Scientist: The target is an HTH crp-type domain-containing protein from Eubacteriales, possibly just one domain of it: MLNIVSMKNISLTQKIEFTSKRTTREKLLAYLATEAKKSGSSHFCIPFNRQELADYLSVERSAMSAELSKLRDDGVLKFHKNQFDLL

The starting binder is a nanobody: QVQLVESGGGLVQVGGSLRLSCVVSGSTLIIIREGWYRQAPGKRREMVADILGETIIEYAGSVKGRFTISRDNAKKTSYLQMNNVKPEDTGVYYCRLLASGLYWGQGTQVTVSS

Folding the sequences together gives this model.
């Protein structure tokens, strides 16, 4: 059940998502952004190990691990176990 | 393809004000994080102001209380309002976007004159 303001925002977001495919990188970043918002901080923990996260996002574990490494090497984020920092 | 275009840079007197704009074009993705960075001559690029999501705002200590970051979602534009500028605020200002990847604008020069 959505209020009018929520439906307007969801409609625009849904239209964008319907017209594009999400890559492993995009799924991972969207998830981490959501967790950061929930925690109110760019430093947070997630409730998944790597296999659980890959399953949750419906992506291959190896592809997700590679993307995490690329994001770290690019200075986008840091991580240790389930602890993340969006930089 | 995502592009960031800064504008509003230029010459400003010490104690004066300047407003920088960053227009995001080509984006079809959820914006995770948007911010402003600057690079003074001979210095490393440093964060000035940042918005995580739409509500979590962070400032460098050197600009807190003087600079304000804001966003107009309808115009896909972020703003950096620079008030009470100081000589150390001189540098190239870059907008930075985290979305499907990490994107940078080309930079806009801000020069604070005495």
């Amino acid at each position: 059940m959505l209020n009018i303001v929520s439906m307007k925002n969801i409609s625009l977001t849904q239209k964008i998502e319907f017209t594009s495919k999400r890559t492993t990188r995009e799924k991972l970043l969207a998830y981490l952004a959501t967790e950061a918002k929930k925690s109110g901080s760019s430093h947070f923990c997630i409730p998944f190990n790597r296999q659980e996260l890959a399953d949750y996002l419906s992506v291959e574990r190896s592809a997700m691990s590679a993307e995490l490494s690329k994001l770290r090497d690019d200075g986008v984020l840091k991580f240790h176990k389930n602890q993340f920092d969006l930089l | 393809q995502v592009q960031l275009v800064e504008s509003g840079g230029g010459l400003v007197q010490v104690g004066g004000s300047l407003r920088l704009s960053c227009v995001v074009s080509g984006s079809t993705l959820i914006i995770i994080r948007e911010g402003w960075y600057r690079q003074a001559p001979g210095k490393r690029r440093e964060m000035v102001a940042d918005i995580l999501g739409e509500t979590i705002i962070e400032y460098a200590g050197s600009v807190k209380g003087r600079f304000t970051i804001s966003r107009d979602n309808a115009k896909k534009t972020s703003y950096l309002q620079m008030n009470n500028v100081k000589p150390e605020d001189t540098g190239v200002y870059y907008c930075r976007l985290l979305a499907s990847g990490l994107y940078w604008g080309q930079g806009t020069q801000v020069t604070v004159s005495s």

Where do they meet?

Colleague: On the target's helices, binder Leu29 rests against Glu26, Ile32 against Leu29 and Ala33, and Ser100 against Glu26, with a backbone hydrogen bond to Arg25. Binder Leu52 meets target Ala36 and Ser42, and binder Ile56 meets target Gly40. Binder Leu98 and Leu102 share the target's loop residue Val76, while binder Arg33 hydrogen-bonds to the backbone of target Leu86, in a strand.

Numbering is sequential along each chain, with no antibody scheme. All structures and binding outcomes here are computational estimates, and none has been measured.

Scientist: What comes of changing leucine 102 to valine, in CDR3?

Colleague: Predicted binding is stronger, and this variant becomes the incumbent. Valine keeps the contact with target Val76. Binder Arg96 gains a hydrogen bond to the backbone of target Leu87, binder Leu52 trades target Ala36 for Ser41, and binder Ser100 leaves target Glu26. The shorter side chain may let the nanobody settle differently.

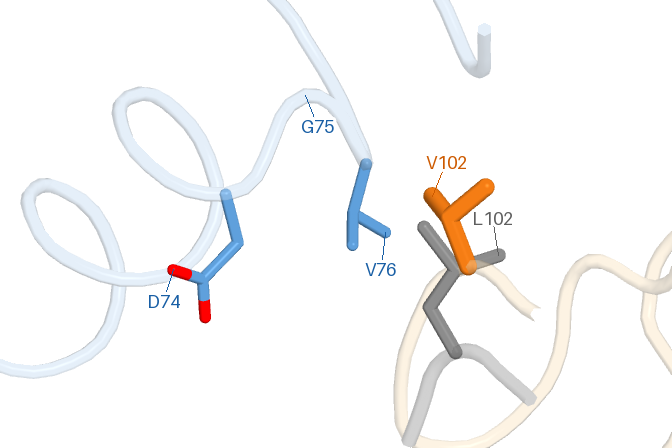
Leucine 102 to valine near target Asp74, Gly75 and Val76, with the old side chain gray, the new one orange and target residues blue. Throughout, dashed lines are the polar contacts of just the one model drawn; only those that persist from model to model count as bonds in the text.

Scientist: And isoleucine 32 to tryptophan, in CDR1?

Colleague: That is a large predicted loss. Isoleucine lies against target Leu29 and Ala33, whereas the variant cannot be placed reliably. The bulky indole probably lacks room against that helix.

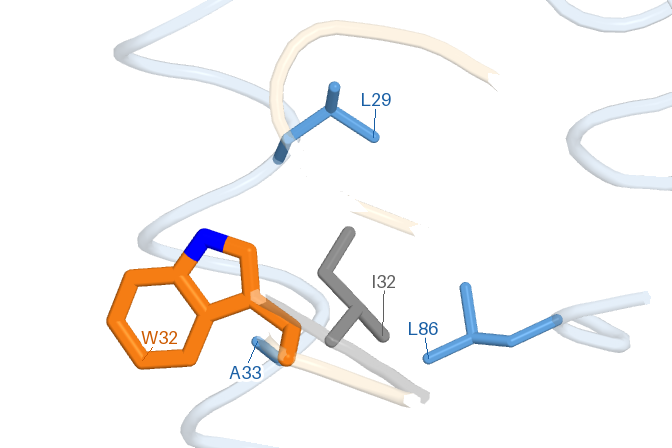
Isoleucine 32 to tryptophan, overlaid on the earlier pose, with target Leu29, Ala33 and Leu86.

Scientist: What about its neighbour, arginine 33 to leucine?

Colleague: It is far inferior by the score. Leucine's side chain cannot replace arginine's hydrogen bond to the backbone of target Leu86, which may be why no dependable binding arrangement emerges.

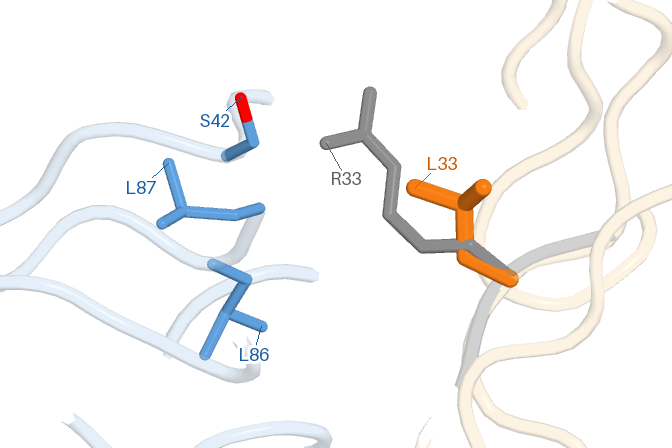
Arginine 33 to leucine, overlaid on the earlier pose, with target Ser42, Leu86 and Leu87.

Scientist: How does alanine 99 to tyrosine fare, in CDR3?

Colleague: It underperforms in silico. Both residues only graze target Leu29, so the ring adds no evident packing. The contacts don't explain the decline.

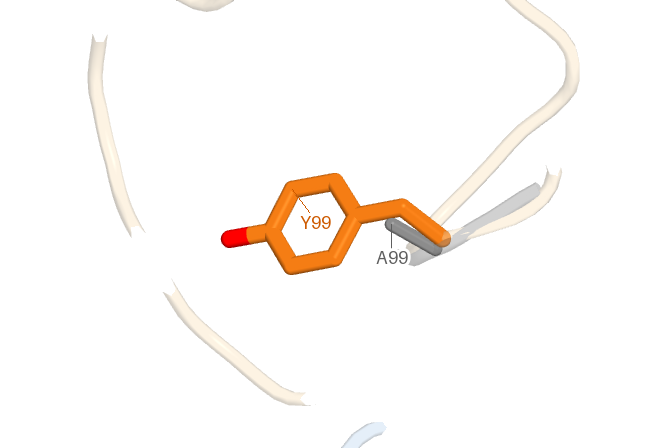
Alanine 99 to tyrosine, with no target residue near enough to draw.

Scientist: And arginine 96 to leucine, in the same loop?

Colleague: Predicted binding is much weaker, and the pose becomes uncertain. Arginine hydrogen-bonds to the backbone of target Leu87, the end of the chain shown. A shorter, nonpolar side chain presumably leaves that backbone without its partner.

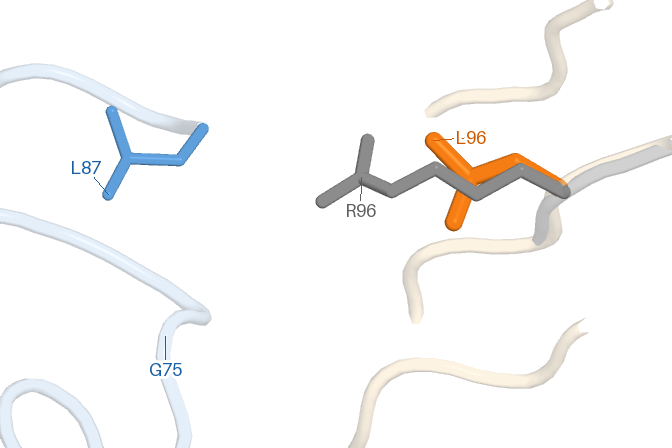
Arginine 96 to leucine, overlaid on the earlier pose, with target Gly75 and Leu87.

Scientist: What does serine 100 to lysine do, also in CDR3?

Colleague: It brings a large predicted loss. The backbone hydrogen bond to target Arg25 survives, so the cost may come from putting a positive charge near that arginine.

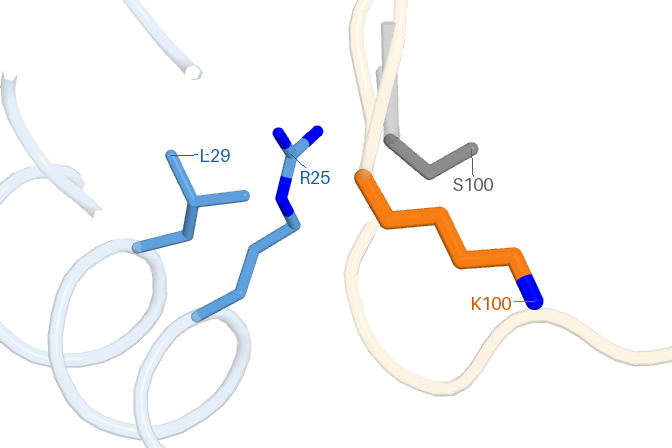
Serine 100 to lysine beside target Arg25 and Leu29.

Scientist: And serine 100 to aspartate?

Colleague: This variant outperforms the incumbent in silico, so Asp100 joins Val102. The backbone bond to target Arg25 remains. Binder Ile30 gains contact with target Leu29, while binder Ile32 loses target Ala33. Together with the lysine result, this suggests that negative charge suits the surroundings of Arg25, although no salt bridge is modelled.

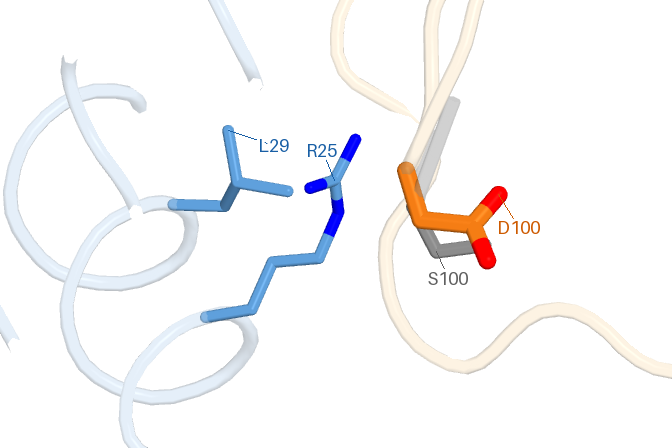
Serine 100 to aspartate beside target Arg25 and Leu29.

Scientist: What happens with isoleucine 32 to glutamate?

Colleague: Predicted binding is far weaker. In the incumbent, isoleucine nestles against target Leu29 and Leu86, but the variant has no trustworthy pose. Burying a carboxylate between those leucines would probably strip away its water without supplying a polar partner.

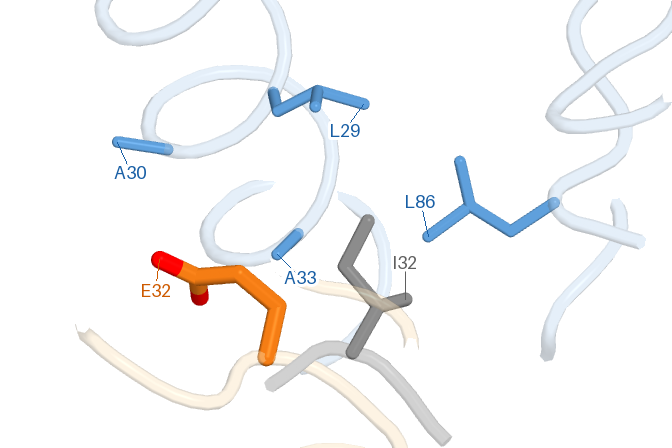
Isoleucine 32 to glutamate among target Leu29, Ala30, Ala33 and Leu86.

Scientist: How about valine 102 to lysine?

Colleague: It is inferior by the score. The contact moves from target Val76 to Gly75. A flexible, charged chain beside glycine seems a poor exchange for two valines packed together.

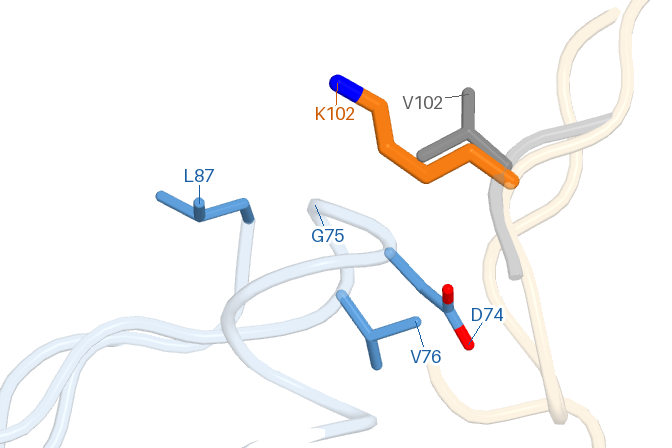
Valine 102 to lysine, with the old binder overlaid on the new pose, near target Gly75, Val76 and Leu87.

Scientist: And alanine 99 to methionine?

Colleague: The predicted loss is large. Alanine skims target Leu29 and Val76, and methionine only brushes Leu29. Binder Ile32 regains target Ala33, but binder Ile30 loses target Leu29 and Ala30, and binder Leu52 loses target Ser41. Given the tyrosine result too, bulk here may disturb the loop's fit without adding useful contact.

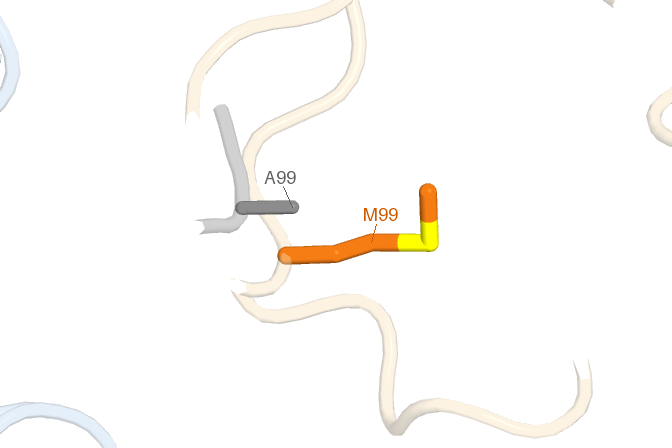
Alanine 99 to methionine, with no target residue close enough to show.

Scientist: What follows from valine 102 to tyrosine?

Colleague: It underperforms badly in silico, although tyrosine still touches target Val76. Binder Ile32 picks up target Ala33, binder Leu52 reaches target Leu86, and binder Arg33 bonds to the backbone of target Leu87. However, the same Ile30 and Leu52 contacts disappear as with methionine 99. The ring may shift the whole interface, and new contacts need not make up for lost ones.

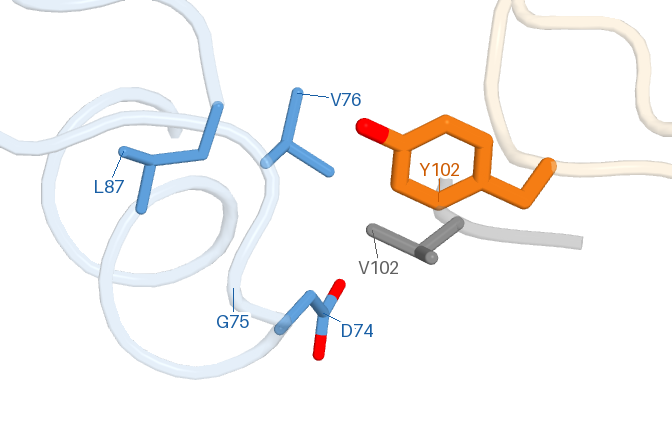
Valine 102 to tyrosine near target Asp74, Gly75, Val76 and Leu87.

Scientist: And leucine 98 to isoleucine, in CDR3?

Colleague: That variant is far inferior by the score. Leucine fits among target Val76, Leu86 and Leu87, while its isomer yields no convincing placement. Size and hydrophobicity hardly change, so branching next to the backbone is the likely problem.

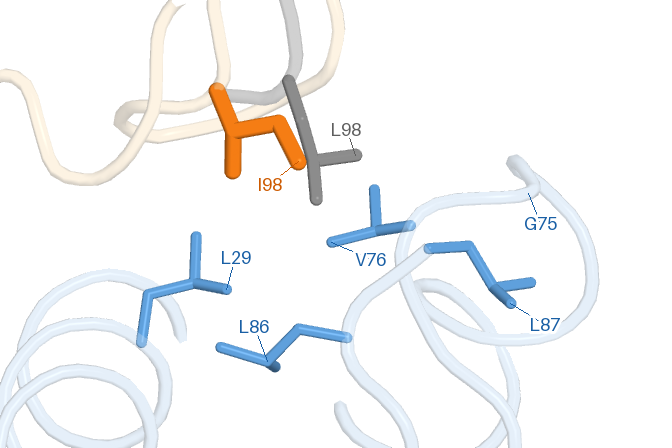
Leucine 98 to isoleucine among target Leu29, Val76, Leu86 and Leu87.

Scientist: What about arginine 96 to lysine?

Colleague: Predicted binding is weaker. Lysine keeps the hydrogen bond to the backbone of target Leu87, and binder Ile32 gains target Ala33, so the contacts alone don't account for it. Arginine's broad, flat guanidinium group may offer better bonding geometry.

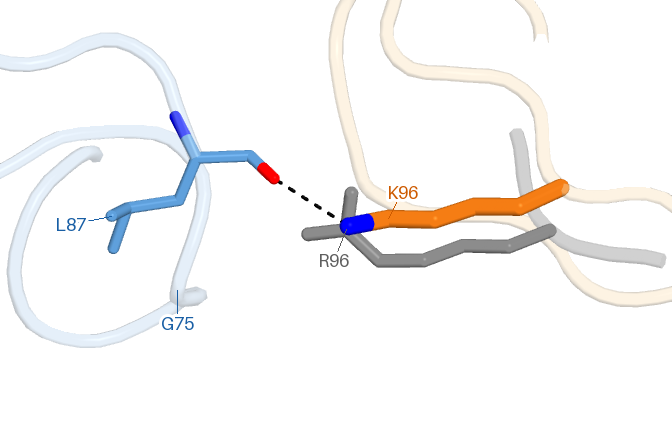
Arginine 96 to lysine beside target Gly75 and Leu87.

Scientist: How does glycine 53 to valine do, in CDR2?

Colleague: It gives a predicted gain and is carried forward with Asp100 and Val102. Glycine scarcely reaches target Lys37, whereas valine sits against both Ala33 and Lys37. It plausibly fills spare room along the helix, where alanine's methyl group and lysine's hydrocarbon stem offer nonpolar surface.

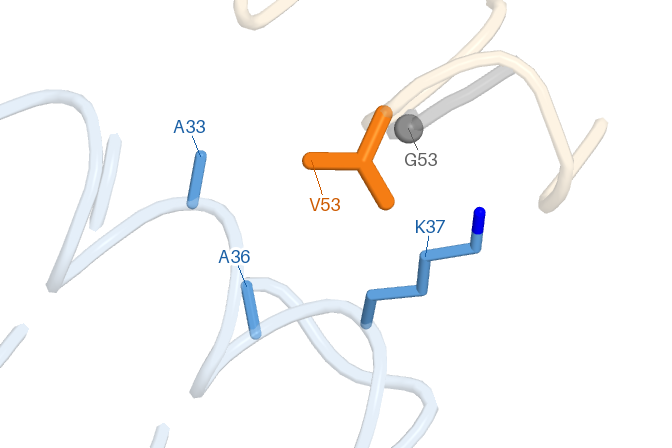
Glycine 53 to valine beside target Ala33, Ala36 and Lys37.

Scientist: And arginine 33 to methionine?

Colleague: It underperforms by a wide margin in silico. Methionine lies against target Leu86 but gives up the hydrogen bond to its backbone. As with leucine at this position, a nonpolar side chain appears unable to replace that polar link.

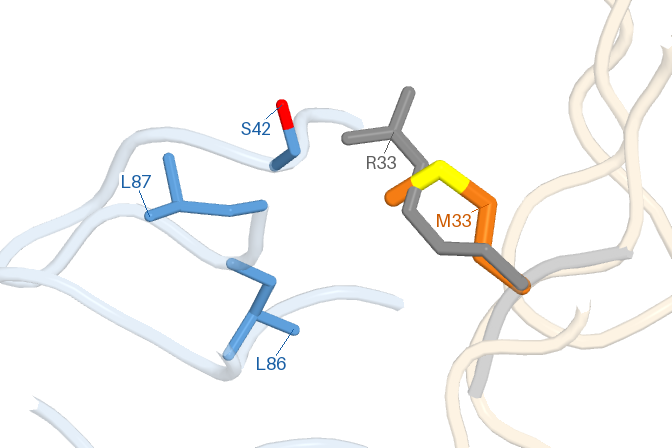
Arginine 33 to methionine near target Ser42, Leu86 and Leu87.

Scientist: What does isoleucine 32 to leucine do?

Colleague: It is superior by the score and becomes the incumbent. The side chain keeps target Leu86 and exchanges target Leu29 for Ala33, while binder Val53 adds target Ala36. Moving the branch seems to improve the fit without tryptophan's bulk or glutamate's charge.

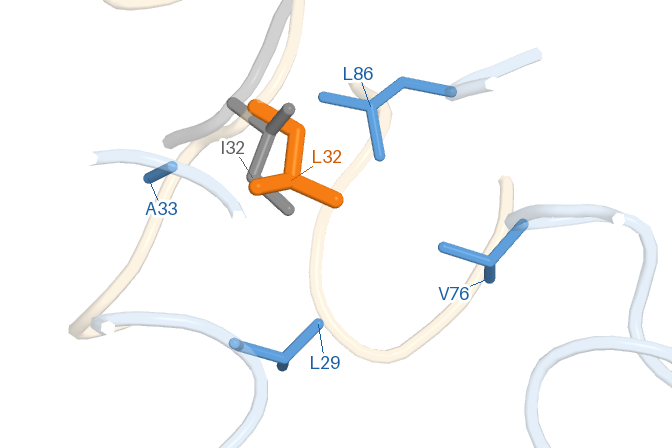
Isoleucine 32 to leucine among target Leu29, Ala33, Val76 and Leu86.

Scientist: Which design comes out best overall?

Colleague: The one combining four mutations: leucine 102 to valine, serine 100 to aspartate, glycine 53 to valine and isoleucine 32 to leucine. Its predicted binding is much stronger than the starting design's, and its interface is modelled with confidence.

Its sequence is: QVQLVESGGGLVQVGGSLRLSCVVSGSTLIILREGWYRQAPGKRREMVADILVETIIEYAGSVKGRFTISRDNAKKTSYLQMNNVKPEDTGVYYCRLLADGVYWGQGTQVTVSS

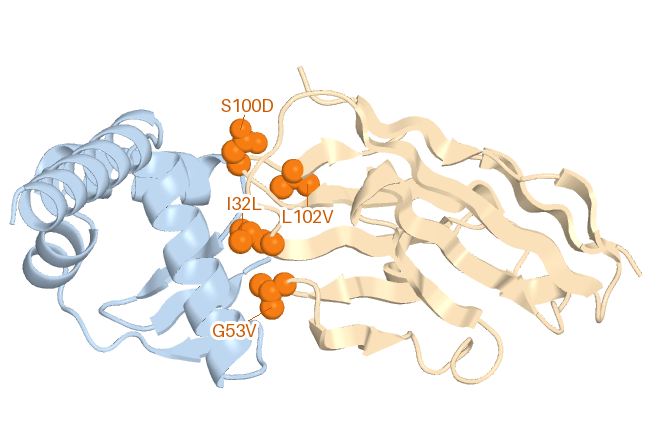
The whole final complex, with the target pale blue, the binder pale orange and side chains that differ from the start as orange spheres.

Scientist: So what does this target want from a binder?

Colleague: The predictions favor closely fitted aliphatic side chains. Binder Leu32 spans target Ala33 and Leu86, binder Leu98 fits against target Val76, Leu86 and Leu87, and binder Val102 covers target Gly75 and Val76. Binder Ile30, Val53 and Thr55 line the target helix from Leu29 to Lys37, and binder Leu52 and Ile56 meet the following loop, though of those five positions only 53 is varied.

They also favor arginines at binder positions 33 and 96, bonding to the backbone of target Leu86 and Leu87 respectively, with Arg33 also bonding to target Ser42. Aspartate is preferred at binder position 100, perhaps for its charge, although it is not among the final design's main contacts.

On the binder, they argue against bulk at 32, 99 and 102, glutamate at 32, lysine at 96, 100 or 102, and nonpolar replacements for either arginine. Even branching needs judging site by site, with leucine favored over isoleucine at 32 and strongly so at 98.